A minibinder against a bacterial DUF427 domain-containing protein

The starting design was an 87-residue minibinder that lay against a bacterial DUF427 domain-containing protein with three helices and an N-terminal loop.

Starting design: NDDENGIGGKRMRFSKRIMKRALKRASKATREELARLPKYIKKARKKLYAGENMSDKEIKKLVRKMIRWVLLMFKLMLEQVYYEYFQ

Target: MSNIRIRHKSSGLLLAEGPRGWGITPFEGNFYIARKHLMTDRFRANYLPGLCIYKFLYVWMDLHLDQGDRIRSLAWMYWLPNPLLPFIWFRVALPGTHPEIVIEEY

Predicted structure:
Amino acid sequence: MSNIRIRHKSSGLLLAEGPRGWGITPFEGNFYIARKHLMTDRFRANYLPGLCIYKFLYVWMDLHLDQGDRIRSLAWMYWLPNPLLPFIWFRVALPGTHPEIVIEEY
Amino acid sequence: NDDENGIGGKRMRFSKRIMKRALKRASKATREELARLPKYIKKARKKLYAGENMSDKEIKKLVRKMIRWVLLMFKLMLEQVYYEYFQ
Repeated sequence: MSNIRIRHKSSGLLLAEGPRGWGITPFEGNFYIARKHLMTDRFRANYLPGLCIYKFLYVWMDLHLDQGDRIRSLAWMYWLPNPLLPFIWFRVALPGTHPEIVIEEY
Repeated sequence: NDDENGIGGKRMRFSKRIMKRALKRASKATREELARLPKYIKKARKKLYAGENMSDKEIKKLVRKMIRWVLLMFKLMLEQVYYEYFQ
């Protein structure tokens, strides 16, 4: 069982860290992160809605950096998710190929 | 691999199959109702990107439409599962 560590590149902030699998689930090129493995206080909904017809309805989330800086819509969360996909339910998702996201597996 | 051949990938493929078949069996009126939400979400996003605020009434209306969409879609999926596996 490997572990996944996710950082914001330019700030160096740790965003998430936990076991690969149920804890931090790679899916469709992105990472769905259980709340206990996420730096939760850094992520706040910006309330922009989104729809994926297969995963259902989500909102975008901003990453809050130090000194009041923020990165708009870096993450998302399915607030009305497809019930058949429990690993996305109310989890913050981070993009796997975003230039400001560094993924380390160990 | 966990993404394509793992539990998540298998669940997504099953869900997509059920949804596509459910939509094929759905009435024209039902399909039209489901098609309205994407357009309404686009309008809401455009307004919010322009810096406009949504009133409490507008927010409640959007949330009700979103909930209706999910409940209707899930109802169709459950009916399709019952049709295929439980009669």

Binder helix 1 covered target F27, Y54 and the loop around L84. Helix 2 ran along target L48 to L51, and helix 3 rested on a hydrophobic patch including target F56, L57, L80 and P83. The binder's N-terminal loop reached target R20, F27 and E28.

All structures and effects on binding described here were computed, not measured. Each variant was made from the running best, initially the starting design, and its edits were carried forward only where stated.

1. M19Q/F74R replaced a helix 1 methionine lying against target Y54 and F56 and a helix 3 phenylalanine against target P83. Should these edits be adopted, the prediction was a far weaker hold on the target. The variant could not be placed with confidence, possibly because polar and charged groups were costly to bury on this hydrophobic surface.

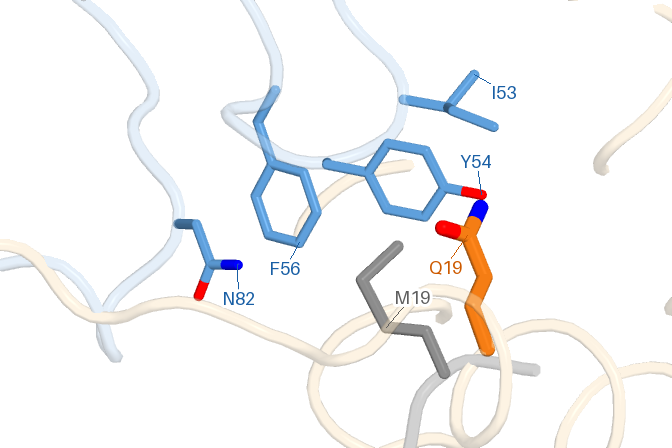
M19Q overlaid on the earlier pose, with the old side chain gray, the new one orange, and target I53, Y54, F56 and N82 blue. In every panel, a dashed line is a polar contact in that particular model; the discussion ignores those that don't recur across predictions.

2. D2E/L37F/F74L changed residues that formed a salt bridge with target R20, touched target L57 and touched target P83, respectively. With these in place, modelled engagement was far worse than for the running best. The salt bridge survived, binder F37 added target L51, and binder L74 added target F56 as binder V70 lost it. These contacts did not explain so large a drop.

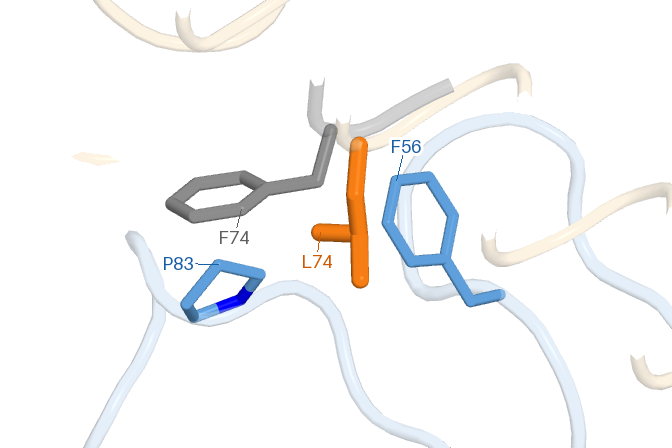
F74L beside target F56 and P83.

3. D3M/M73H altered a loop aspartate that touched target F27 and hydrogen-bonded to the target E28 backbone, and a helix 3 methionine on target F56. The binder was expected to bind far less tightly. No reliable pose emerged; removing the hydrogen bond or setting polar histidine against a phenyl ring could have been responsible.

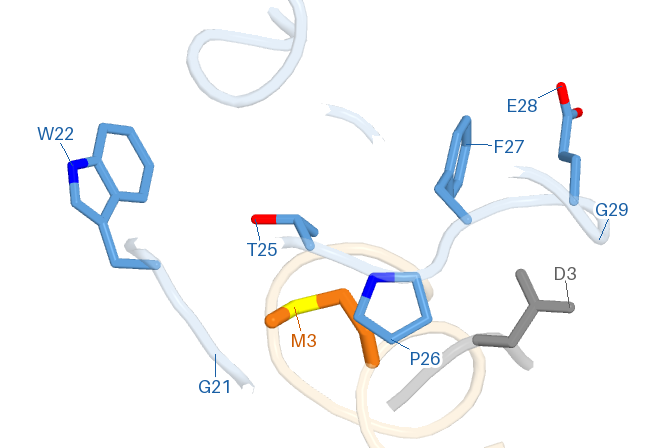
D3M overlaid on the earlier pose, near target P26, F27 and E28.

4. S15L/R45F replaced a helix 1 serine that hydrogen-bonded to target N82 and touched L84, and a helix 2 arginine bonded to the target P49 backbone. Adopting the pair was predicted to weaken the hold greatly. Binder L15 met target Y54 and L85, and binder F45 covered target P49, G50, L51 and L57. The new packing apparently did not repay the loss of hydrogen bonds and neighboring helix 1 contacts.

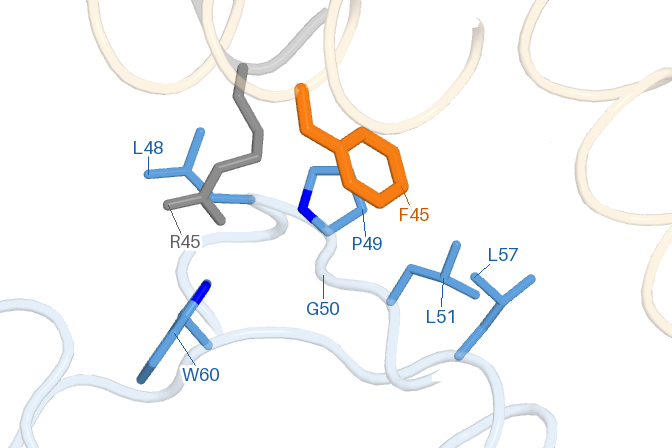
R45F among target P49, G50, L51 and L57.

5. V70T/F74W edited helix 3, where the valine touched target F56, L57 and L80 and the phenylalanine touched target P83. With both in place, the target was modelled as better engaged than by the running best, and both were carried forward. Binder T70 kept target F56 and L80, while binder W74 spanned target F56, L80 and P83 and hydrogen-bonded to the P81 backbone. Tryptophan's broader ring and NH donor offered a plausible explanation, although neither edit was tested alone.

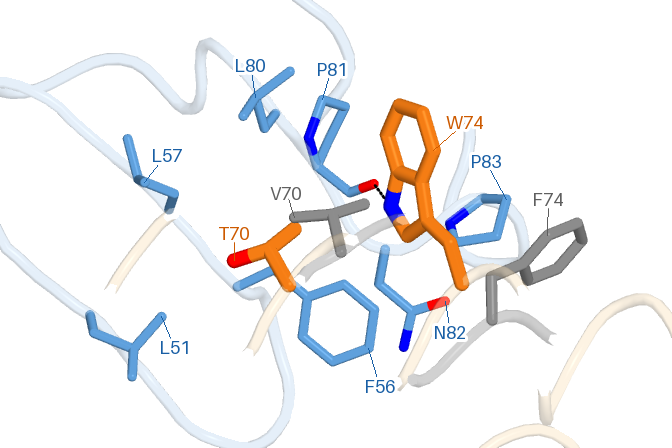
V70T/F74W with target F56, L57, L80, P81 and P83.

6. I7L/P38E/R45Y changed an isoleucine against target G21, W22 and F87, a proline against target I53, and the arginine, now bonded to the target L51 backbone. The binder was expected to bind about as tightly as before. Binder L7 and E38 found no consistent partner, and binder Y45 rested on target G50, suggesting that the displaced contacts were dispensable or compensated.

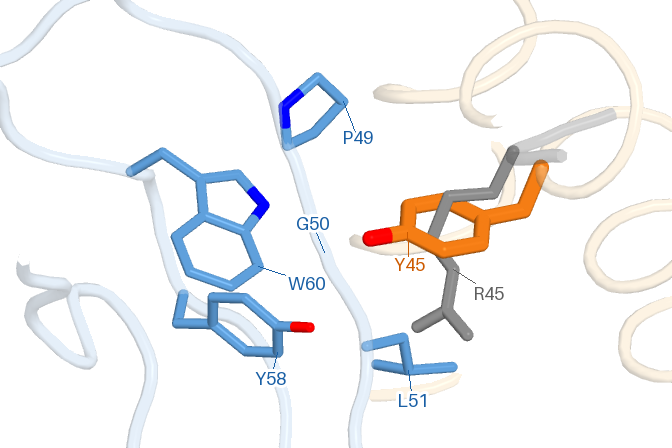
R45Y near target P49, G50 and L51.

7. R11F/R45F/T70V replaced the arginine lying on target P86 and F87, the arginine bonded to target L51, and the threonine on target F56 and L80. If adopted, they were predicted to hold the target about equally well. Binder F11 kept the same partners, F45 met target P49 and G50, and binder V70 touched target F56. Tolerance of the restored valine hinted that binder W74 mattered more than T70 in variant 5.

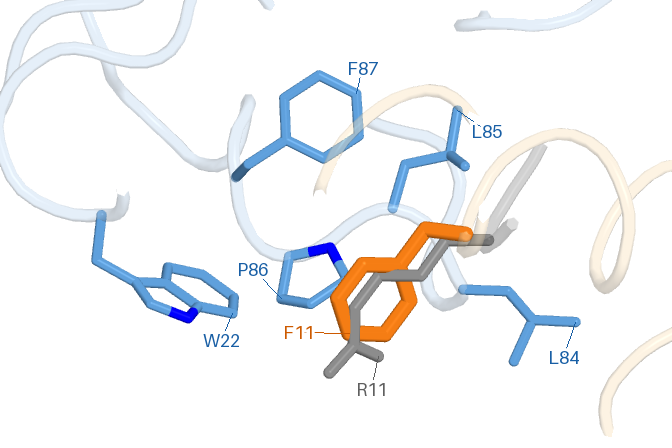
R11F beside target P86 and F87.

8. S15M/L48F exchanged the serine at target N82 and L84 and a helix 2 leucine touching target L48 and P49. With these in place, computed engagement fell below that of the running best. Binder M15 touched target Y54 and L84, and binder F48 reached target N46, L48 and R72. As in variant 4, losing the serine's hydrogen bond may have hurt; binder Y49 also lost its bond to the target P49 backbone.

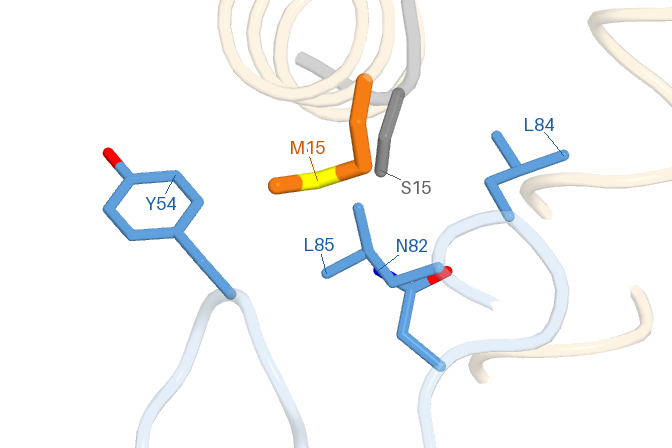
S15M among target Y54, N82, L84 and L85.

9. M77H/L78I changed helix 3 neighbors, the methionine contacting target F56 and L84 and the leucine target P83. Binding was expected to be far weaker, and the variant's placement was uncertain. Histidine may again have been too polar beside target F56, though β-branched isoleucine also suits a helix less well than leucine.

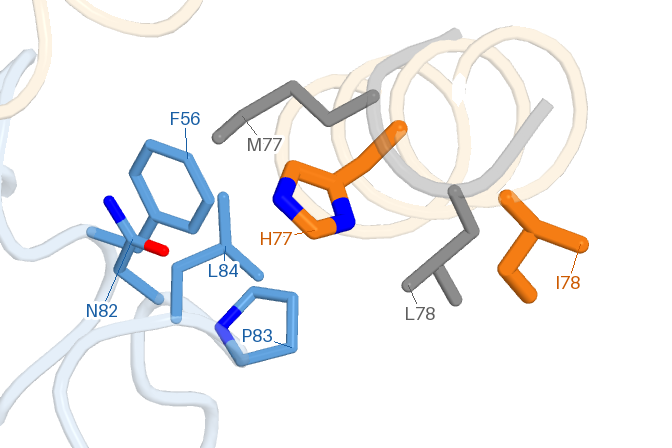
M77H/L78I overlaid on the earlier pose, with target F56, P83 and L84.

10. K16T/Y49G/M73V shortened a lysine on target Y54, a tyrosine that touched target L48 and hydrogen-bonded to target W60 and the P49 backbone, and a methionine on target F56. Should they be adopted, the predicted hold would be much weaker. No dependable pose was found. The edits probably stripped too much packing from all three helices, and glycine may have loosened helix 2.

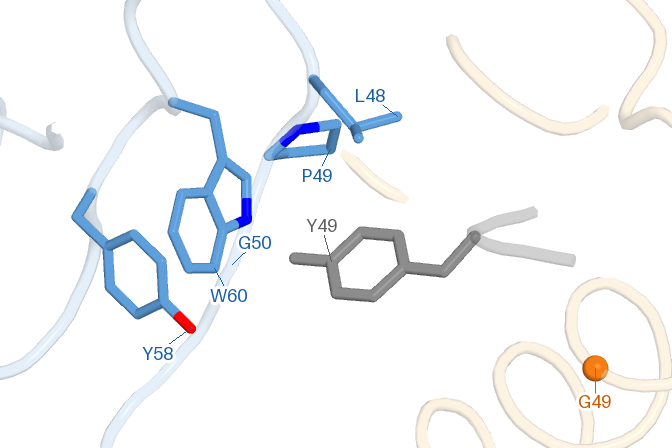
Y49G overlaid on the earlier pose, near target L48, P49 and W60.

11. G8I/L48K/L78R replaced a glycine that grazed target F27 and F87, the leucine on target L48 and P49, and the leucine on target P83. With these in place, modelled engagement was far poorer than for the running best. The binder shifted: I8 pressed on target F27 and F87, binder K48 kept only target L48, and binder R78 had no lasting contact. Crowding at the former glycine or charge at formerly hydrophobic sites could have caused this.

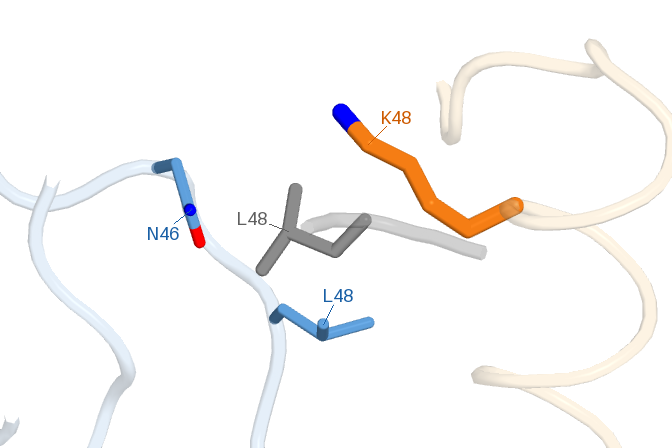
L48K near target N46 and L48, with the old binder overlaid on the new pose.

12. R11L/R45Q/Y49W changed the arginine on target P86 and F87, the arginine bonded to the target L51 backbone, and the tyrosine at target L48, P49 and W60. The binder was expected to bind more tightly, and all three edits were carried forward. Binder L11 and Q45 preserved their predecessors' contacts. Binder W49 kept the bond to the target P49 backbone and lay against target G50, Y58 and W60. Making the same contacts without charge may have helped, as may the larger ring, but the contributions were not separated.

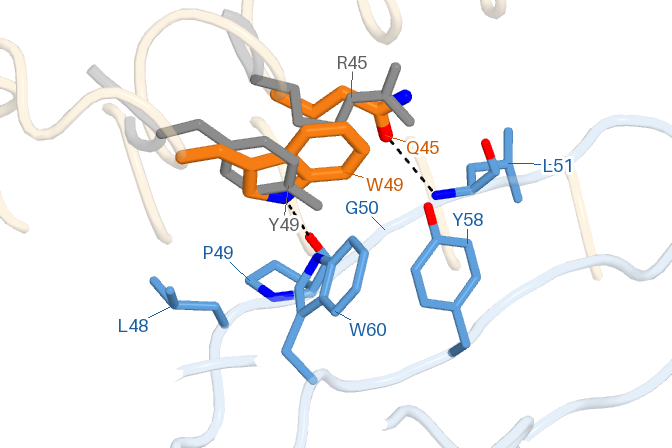
R45Q/Y49W with target P49, G50, L51, Y58 and W60.

13. G8L/V63L/L78W enlarged the glycine near target F27 and F87, a valine just brushing target P49, and the leucine on target P83. Adopting them was predicted to weaken the hold. Both new leucines settled against those neighbors and binder W78 added target L84, but binder W49 lost its hydrogen bond and its contacts with target G50 and Y58. Added bulk seemingly disturbed the fit elsewhere.

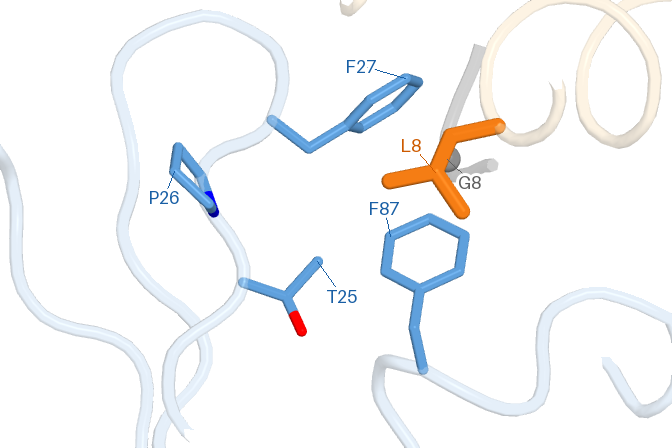
G8L beside target P26, F27 and F87.

14. N1Y/L11Y replaced the terminal asparagine, hydrogen-bonded to target R20, and the leucine on target P86 and F87. With both in place, predicted engagement roughly matched the running best. Binder Y1 moved to target F31 and I103, while binder Y11 kept its partners and added target W22. As in variant 7, binder position 11 appeared to accept an aromatic ring without clear benefit.

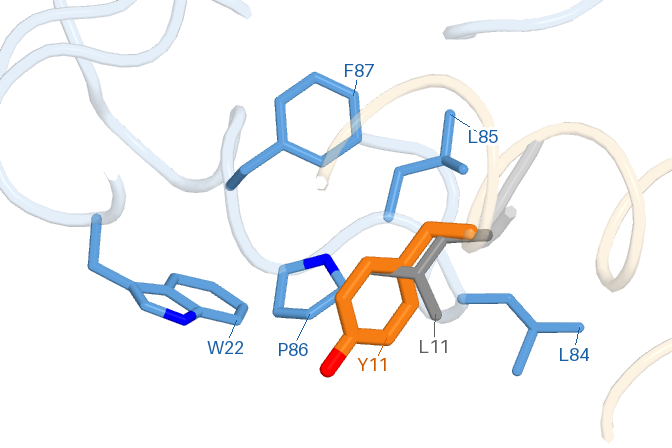
L11Y among target W22, P86 and F87.

15. K16D/L48V shortened the lysine on target Y54 and the leucine on target L48 and P49. The binder was expected to bind less tightly. The new residues scarcely reached target Y54 and L48, respectively; binder M19 also left target Y54, and binder W49 lost its hydrogen bond. Side-chain length probably mattered at one or both sites.

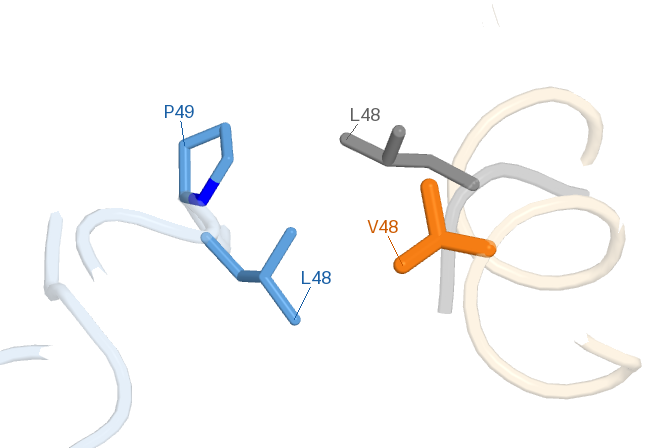
L48V beside target L48 and P49.

16. W49Y/W69F exchanged the tryptophan at target P49, G50, Y58 and W60 and a helix 3 tryptophan on target L51, I53 and F56. If adopted, they were predicted to leave the hold about unchanged. Binder Y49 hydrogen-bonded to target W60 and the P49 backbone, and binder F69 kept its predecessor's partners. Both sites seemed to tolerate a smaller aromatic, which tentatively pointed to the arginine replacements as the source of variant 12's gain.

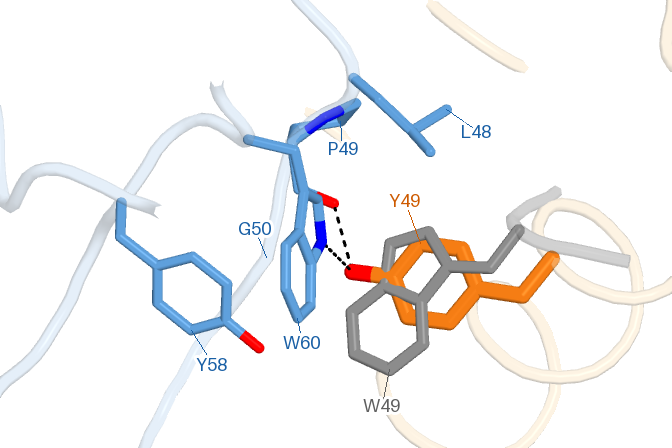
W49Y with target L48, P49, Y58 and W60.

17. L11S/M19Q/W49Y changed the leucine on target P86 and F87, the methionine on target Y54, and the tryptophan at target P49, G50, Y58 and W60. With these in place, computed engagement was far worse than for the running best. The binder moved, leaving S11 without a steady partner, Q19 bonded to the target Y47 backbone, and binder Y49 against target T40. Since W49Y had just been tolerated, the polar helix 1 edits were the likelier cause.

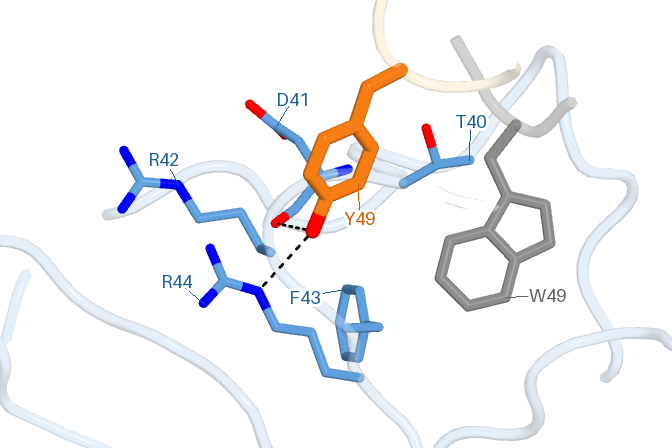
W49Y near target T40 to R44, with the old binder overlaid on the new pose.

18. W49M/M77P replaced that same tryptophan at target P49, G50, Y58 and W60, and the methionine on target F56 and L84. The binder was expected to bind far less tightly. In an altered pose, binder M49 made no stable contact and P77 only skimmed target L84. Methionine lacks the ring and its hydrogen-bond donor, and proline may have distorted helix 3.

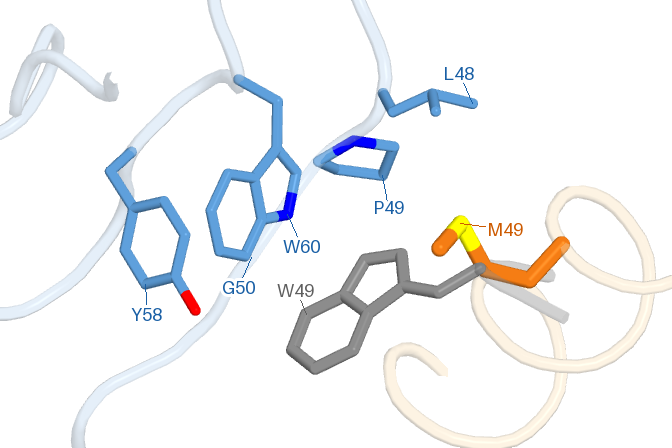
W49M near target P49, G50, Y58 and W60.

The best design overall was variant 12, which carried R11L/R45Q/Y49W/V70T/F74W relative to the start. It was predicted to bind far better than the starting design, and its interface was modelled with confidence.

Final design: NDDENGIGGKLMRFSKRIMKRALKRASKATREELARLPKYIKKAQKKLWAGENMSDKEIKKLVRKMIRWTLLMWKLMLEQVYYEYFQ

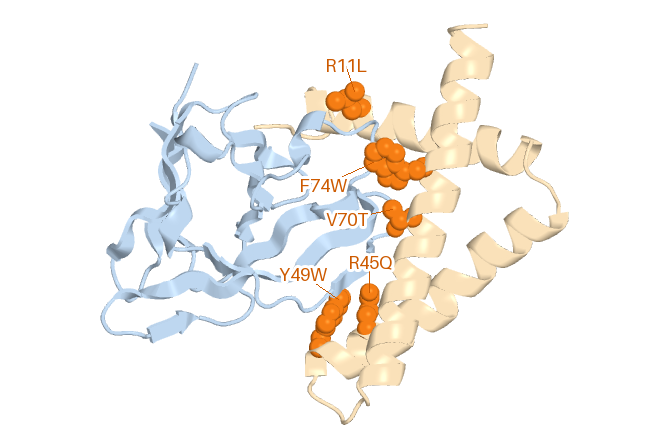
The final complex, with the target pale blue, the binder pale orange, and side chains that differ from the start as orange spheres.

The predictions favored a broad hydrophobic face with well-placed hydrogen bonds. On binder helix 3, that meant an aromatic at 69 over target L51, I53 and F56, methionines at binder 73 and 77 against target F56, and tryptophan at binder 74 to cover target P83 and bond to the P81 backbone. Binder 70 accepted threonine or valine. On binder helix 2, they favored leucine at 48 and tryptophan or tyrosine at 49, either able to lie against target W60 while bonding to the P49 backbone. Glutamine at binder 45 bonded to the target L51 backbone, although aromatics were tolerated there too.

On binder helix 1, the favored designs had leucine or an aromatic at 11 for target P86 and F87, kept binder S15 for target N82, and kept the long side chains of binder K16 and M19 over target Y54. Because edits always came in groups, these preferences remained inferences. The predictions argued against polar replacements at binder 19, 73 and 77, bulk at 8 or 15, shortening at 16 or 48, charge at 48, 74 or 78, loss of the ring at 49, and new glycine or proline in the contacting helices.